# A nanobody against a MoaD/ThiS family protein

The target was a MoaD/ThiS family protein from Verrucomicrobiales.

Target sequence: MTVTIHYKGQIATEVGSSTEDLKFDEPIYLIGILKALSDKGTEAINDFIFDEKGQPTRSLLVLVNDEQVIDFQKTLISDDCVISLLPPIAGG

Starting nanobody, numbered sequentially rather than by an antibody scheme: EVQLVESGGGLVKPGGSLRLSCAASGFSFSYYGMAWFRQAPGKEREFVSKIRISGRTEYADSVKGRFTISRDNAKNSLYLQMNSLRAEDTAVYYCARENYYTSDDGFIWGQGTLVTVSS

Folding the sequences together gives this model.
């Protein structure tokens, strides 16, 4: 299946692109998609997604097909979708 | 089915070199980050090195400057070049693939290959 990533705001500027595609062989949890994206991308993408301890940053906003997802470890992605990453809102 | 098969382990004297290989099959190799871990007798398994999908690398402090991780996506293979080996490098070395499909931090592990550094 293909997961399309949309980078919003400053994230797109740091990445140098507004979109990216990831391919997976089977259904995958959202946290796993974020790990794969960090592994594929630049250090800047990793720093937007994960903190120094390797946990998702508290200020990261993630939308799956335009709906916000809070629990990345319990959200299973089973079909092609669009995942939007929005930059931190609070003074971060 | 996912398979990771390590090779290249053996006995080597301090200061020597070994190159470990991991042949991967059953998955799209280029879509995954890969790593090496090791476990010495009586110790917990510890991180050695990681190579991301992008090719960016990380190393444990204890091996920086001595070990080099690499991958060849065309051959579905992961490598660890180990130079300036020390007795404390003696361990079973495991090839590992990121397991993005679990809700936990996890890896799929190979069988391991024994590296013994002894004078």
């Amino acid at each position: 299946m293909t997961v399309t990533i949309h980078y919003k705001g400053q994230i797109a500027t740091e990445v140098g692109s507004s979109t990216e595609d990831l391919k997976f062989d089977e259904p995958i949890y959202l946290i796993g998609i974020l790990k794969a994206l960090s592994d594929k991308g630049t250090e800047a993408i990793n720093d937007f997604i994960f903190d120094e301890k390797g946990q998702p940053t508290r200020s990261l906003l993630v939308l799956v097909n335009d709906e916000q997802v809070i629990d990345f470890q319990k959200t299973l992605i089973s079909d092609d979708c669009v995942i939007s990453l929005l930059p931190p809102i609070a003074g971060g | 089915e996912v398979q990771l098969v390590e090779s290249g382990g053996g006995l080597v004297k301090p200061g020597g070199s070994l190159r470990l290989s991991c042949a991967a099959s059953g998955f799209s190799f280029s879509y995954y980050g890969m790593a090496w871990f090791r476990q010495a007798p009586g110790k917990e398994r510890e991180f050695v090195s990681k190579i991301r999908i992008s090719g960016r690398t990380e190393y444990a402090d204890s091996v920086k400057g001595r070990f080099t991780i690499s991958r060849d996506n065309a051959k579905n293979s992961l490598y660890l070049q180990m130079n300036s080996l020390r007795a404390e490098d003696t361990a079973v070395y495991y090839c590992a693939r990121e397991n993005y499909y679990t809700s936990d931090d996890g890896f799929i592990w190979g069988q391991g290959t024994l590296v013994t550094v002894s004078s």

Every structure and binding outcome here is a computational prediction, not a measurement.

## CDR1 and CDR3 beside the target's Asp39

The first variant put alanine in place of Gly33, in CDR1. The starting nanobody had no reliable pose, so the glycine had no assignable contacts. Predicted affinity improved, and this variant became the template for further mutation. Ala33 rested against Asp39, on a target helix. Its methyl group probably filled a little space while restricting the loop's motion.

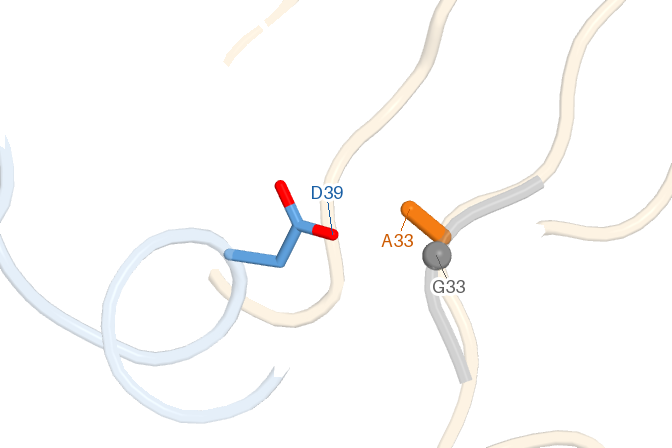
Alanine in place of Gly33 beside target Asp39, with the old side chain gray, the new one orange and target residues blue. In every panel, a dashed line is a polar contact in that particular model; a bond that most other predictions lack is treated as absent in the text.

Next came lysine in place of Glu98, a CDR3 residue whose negative charge lay close to that of target Asp39. The variant was expected to surpass the template, and replaced it. Lys98 only grazed Asp39, so relief of repulsion was the likely benefit. Elsewhere, the binder's Ser28 gained hydrogen bonds to target Asp25, and its Tyr31 settled against target Phe24.

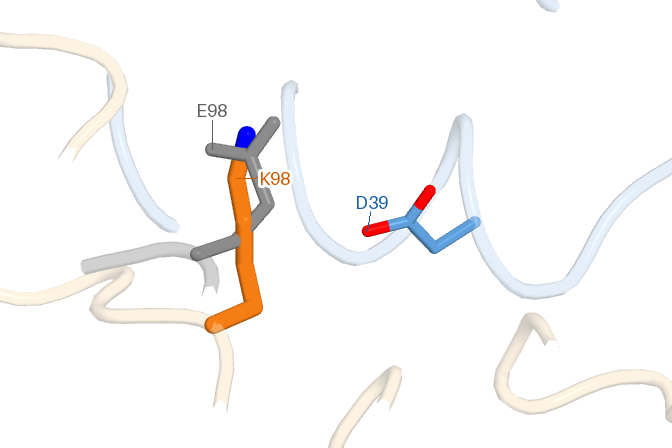
Lysine in place of Glu98, with target Asp39.

## Along the target's strand and loop, Lys23 to Ile28

Arginine was tried in place of Tyr31, which lay across the target's Lys23, Phe24 and Asp25. Computed affinity held about level, and the template stayed. Arg31 formed a salt bridge with Asp25, while the binder's Ser28 and Tyr32 lost their hydrogen bonds to it. The charge pair may have roughly repaid those losses.

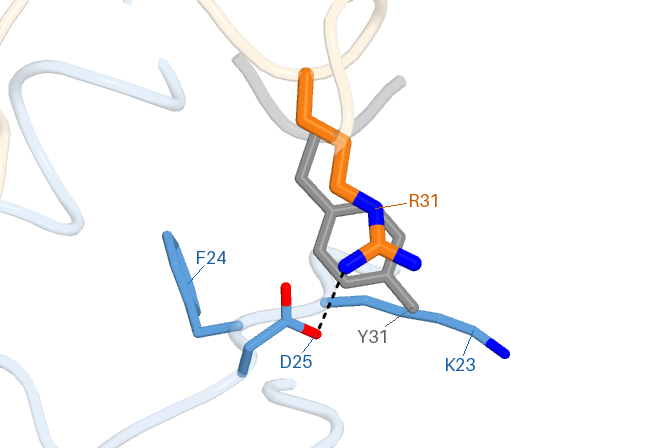
Arginine in place of Tyr31, with target Lys23, Phe24 and Asp25.

One variant combined threonine in place of Ser28 with aspartate in place of Tyr101. Ser28 had hydrogen-bonded to target Asp25; Tyr101, in CDR3, had bonded to that residue's backbone and covered Glu26, Pro27 and Ile28. This binder was predicted to underperform the template. Thr28 kept the serine's bonds, but Asp101 merely brushed target Ile28 and Tyr29. Hydrogen bonds from binder Tyr32 to target Asp25 and binder Ser103 to target Lys35 also disappeared. Trading a ring for a carboxylate beside an acidic loop seemed the likelier cause, although the mutations were not separated.

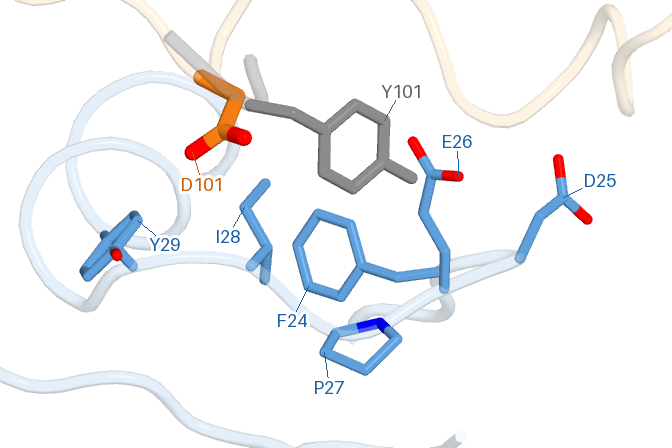
Aspartate in place of Tyr101, with target Phe24 through Tyr29.

Lysine in place of Tyr101 changed that same loop-covering residue alone. Predicted affinity fell. Lys101 lay against target Glu26 and formed a salt bridge with it, but the tyrosine's other contacts were gone, as was the bond from binder Tyr32 to target Asp25. A complementary charge apparently could not replace the ring's broad coverage and backbone hydrogen bond.

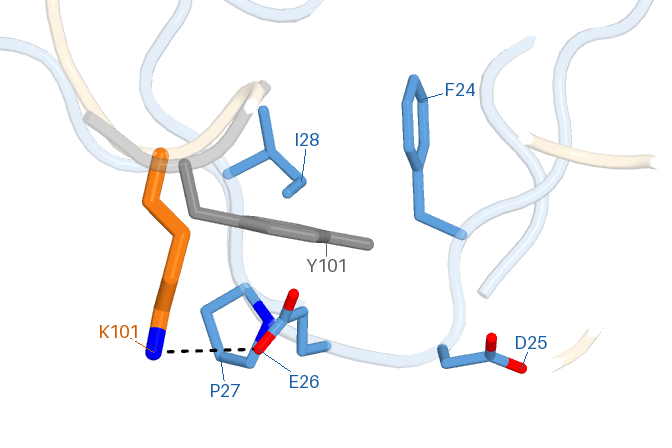
Lysine in place of Tyr101, with target Phe24 through Ile28.

## The target helix, Gly32 to Lys40

Leucine went in place of Tyr100, a CDR3 residue that lay along the target's Gly32, Lys35, Ala36 and Asp39 and hydrogen-bonded to Asp39. The variant was expected to fall far short of the template. No reliable pose remained, suggesting that hydrophobic bulk alone was insufficient here.

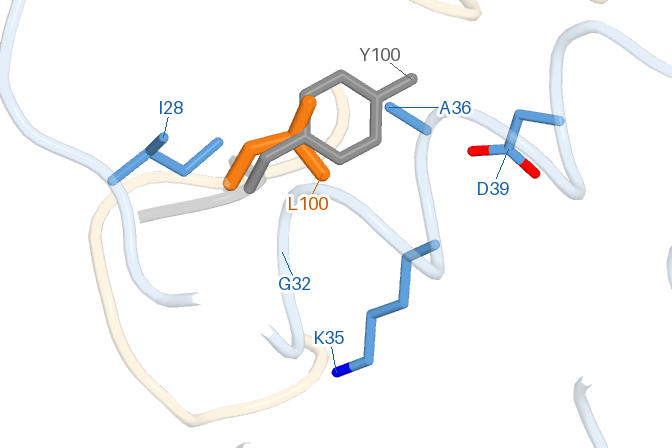
Leucine in place of Tyr100, with target Gly32, Lys35, Ala36 and Asp39.

Arginine in place of Tyr100 brought a positive charge to the same helix-facing position. Computed affinity dropped sharply, and again the binder could not be placed with confidence. Arginine can pair with aspartate, but its flexible chain presumably could not reproduce the tyrosine's combination of packing and hydrogen bonding.

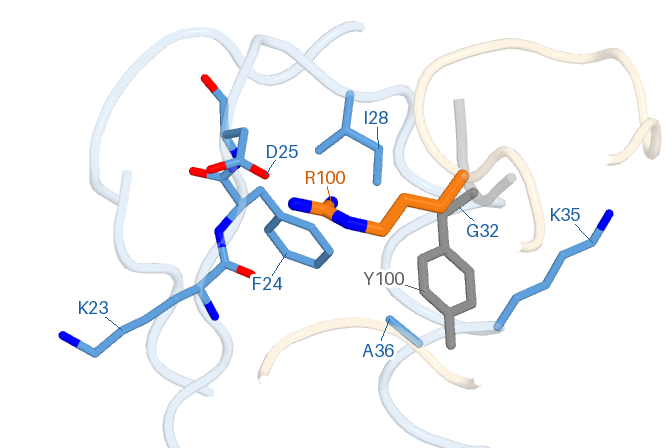
Arginine in place of Tyr100, overlaid on the template's pose, with target residues including Asp25, Ile28, Gly32, Lys35 and Ala36.

In CDR2, tryptophan went in place of Ser54, which touched target Lys40 and shared a backbone-to-backbone hydrogen bond with Asp39. This binder was predicted to underperform the template badly. Trp54 still touched Lys40 and bonded to its backbone, but the link to Asp39 was lost. A large hydrophobic group probably kept the loop from seating closely.

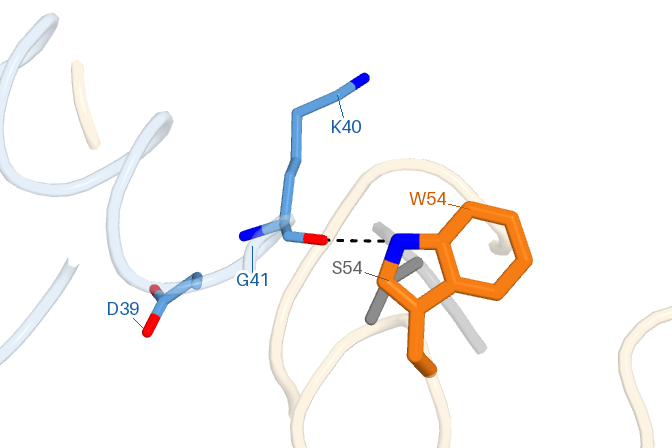
Tryptophan in place of Ser54, with target Asp39, Lys40 and Gly41.

Glycine in place of Ala33 removed the methyl group resting on target Asp39, this time with the binder's Lys98 present. Predicted affinity declined. Gly33 made a backbone hydrogen bond to Asp39, but the binder lost its Lys50 salt bridge and Ser54 backbone bond to that residue. This supported the idea that alanine helped organize its surroundings.

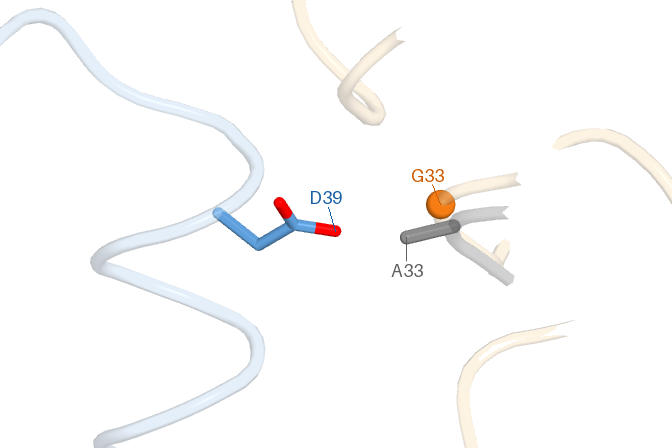
Glycine in place of Ala33, with target Asp39.

Phenylalanine in place of Tyr100 kept the ring that had lain along the helix and removed only the hydroxyl that had bonded to target Asp39. The variant was expected to bind far more weakly than the template. It had no dependable pose, which pointed to the hydroxyl as a key anchor.

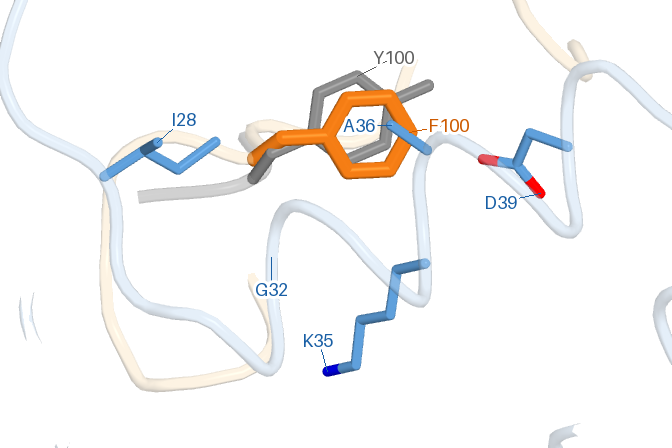
Phenylalanine in place of Tyr100, with target Gly32, Lys35, Ala36 and Asp39.

Threonine was then put in place of Ile53, which leaned on target Asp39 and Lys40 and paired its backbone with that of Asp39. Modelled affinity was essentially maintained, and the template kept isoleucine. Thr53 preserved the backbone pairing and hydrogen-bonded to the backbones of both target residues, while binder Ser54 gained a bond to Asp39's backbone. Both side chains branch at the beta carbon, so shape may have mattered more than polarity.

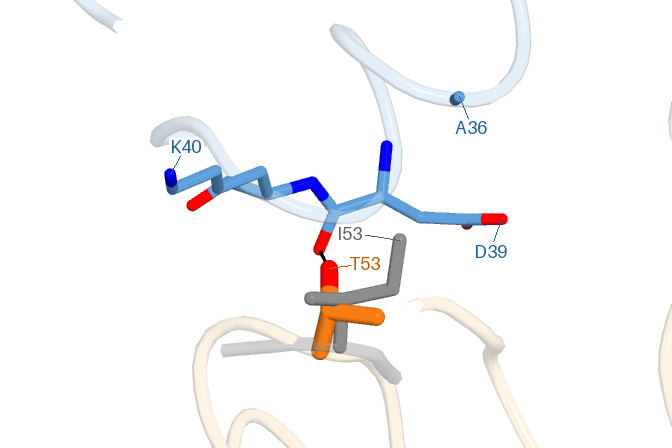
Threonine in place of Ile53, with target Ala36, Asp39 and Lys40.

## Across the site, from the target's Asp25 to Glu43

Back in CDR1, histidine went in place of Tyr31, the ring spanning target Lys23 through Asp25. This binder was predicted to trail the template. His31 made no lasting target contact, and neighbouring Tyr32 lost its bond to Asp25. Histidine probably offered neither tyrosine's reach nor arginine's compensating charge.

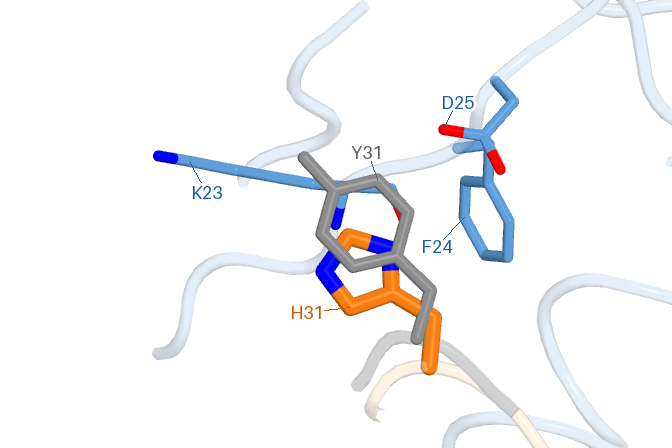
Histidine in place of Tyr31, with target Lys23, Phe24 and Asp25.

Isoleucine in place of Ser54 again changed the residue that touched target Lys40 and bonded to Asp39's backbone. Predicted affinity was severely compromised. Ile54 kept only the Lys40 contact. Across the site, binder Ser28 released target Asp25, and target Phe24 met the binder's Tyr101 instead of Tyr31. A bulky hydrophobic group here may have shifted the whole nanobody.

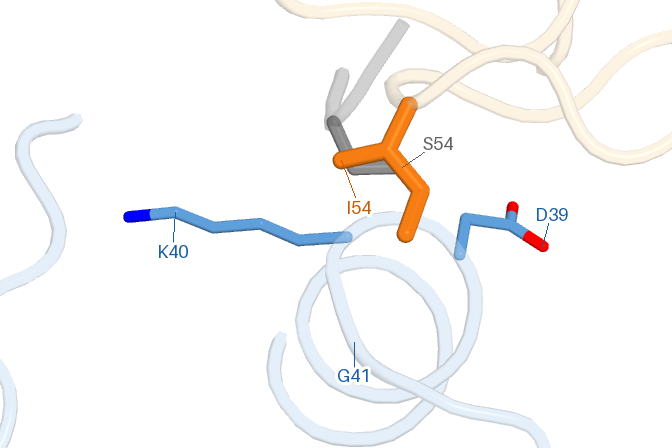
Isoleucine in place of Ser54, with target Asp39, Lys40 and Gly41.

Leucine in place of Ile53 moved the branch point of a side chain resting on target Asp39 and Lys40. The variant was expected to fall far below the template in affinity. Leu53 retained the local contacts, so these did not explain the result, but binder Ser28 lost its bonds to target Asp25 and binder Tyr31 left target Phe24. Since threonine was tolerated, beta branching may have helped set the binder's overall seating.

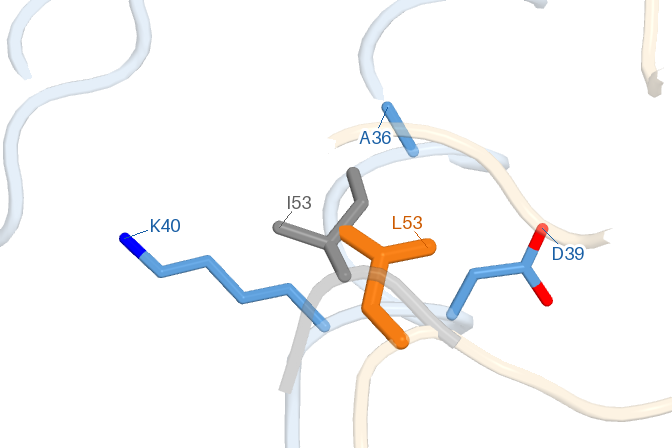
Leucine in place of Ile53, with target Ala36, Asp39 and Lys40.

Threonine in place of Ser28 was next paired with proline in place of Ser103. Ser28 had bonded to target Asp25, and the backbone of Ser103 to target Lys35. Computed affinity improved, and both mutations entered the template. The new residues made the same bonds as the old, leaving the gain unexplained by contacts. Proline might have stiffened CDR3, or threonine steadied CDR1, but neither could be credited alone.

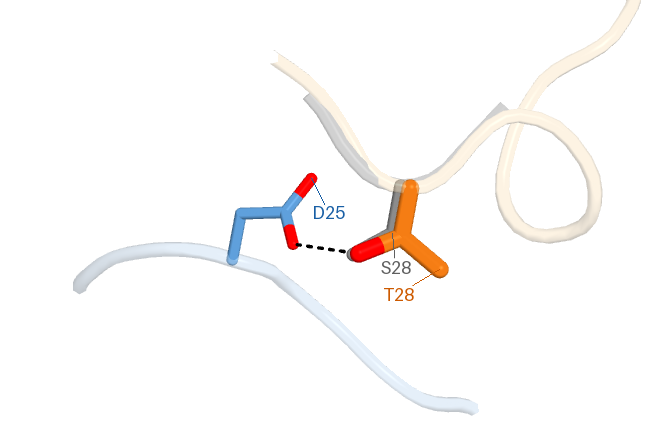
Threonine in place of Ser28, with target Asp25.

Another variant carried lysine in place of Arg52 and aspartate in place of Ser54. Arg52 had lain against target Asp39 in a salt bridge, while Ser54 had bonded to its backbone and touched Lys40. This binder was predicted to roughly match the template, and neither mutation was kept. Lys52 still touched Asp39 but formed its salt bridge with target Glu43, and Asp54 kept only the Lys40 contact. The backbone bond thus seemed dispensable in this pairing, making bulk the likelier problem with tryptophan and isoleucine.

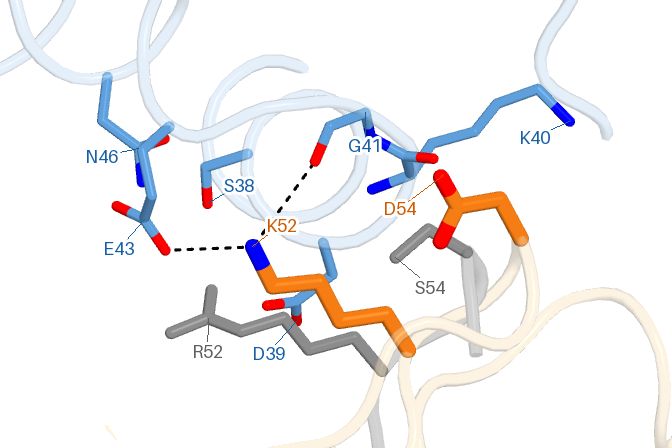
Lysine in place of Arg52 and aspartate in place of Ser54, with target residues including Asp39, Lys40 and Glu43.

## The whole interface

The best design carried Thr28, Ala33, Lys98 and Pro103. It had a confidently modelled interface and was predicted to bind far better than the starting nanobody.

Final sequence: EVQLVESGGGLVKPGGSLRLSCAASGFTFSYYAMAWFRQAPGKEREFVSKIRISGRTEYADSVKGRFTISRDNAKNSLYLQMNSLRAEDTAVYYCARKNYYTPDDGFIWGQGTLVTVSS

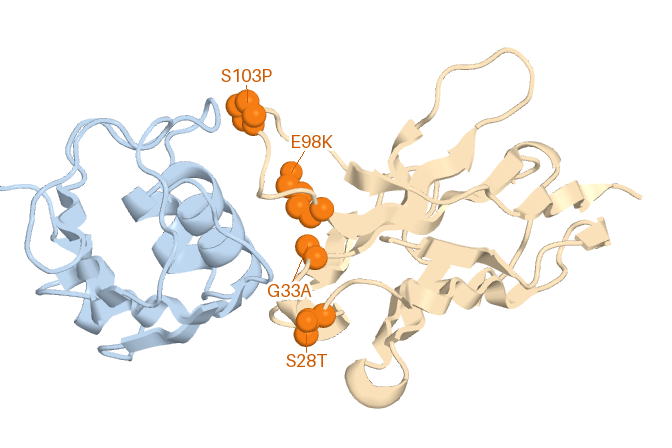
The final complex, with the target pale blue, the binder pale orange and side chains that differ from the start as orange spheres.

The predictions favored a binder that surrounded the target's Asp39, using tyrosine at position 100, alanine at 33, positive charges at 50 and 52, and the CDR2 backbone. They preferred a beta-branched residue at binder position 53 and a small polar one at 54. Target Lys35 was held by the binder's Asp105 and the backbone of Pro103, a residue favored together with Thr28. On the target's strand and loop, the binder's Thr28 and Tyr32 bonded to Asp25, supported by tyrosine at 101 and tyrosine at 31, where arginine served about as well.

The predictions argued against glutamate at binder position 98, glycine at 33, histidine at 31, leucine at 53, bulky hydrophobic residues at 54, a charge at 101, and replacing Tyr100, even with phenylalanine.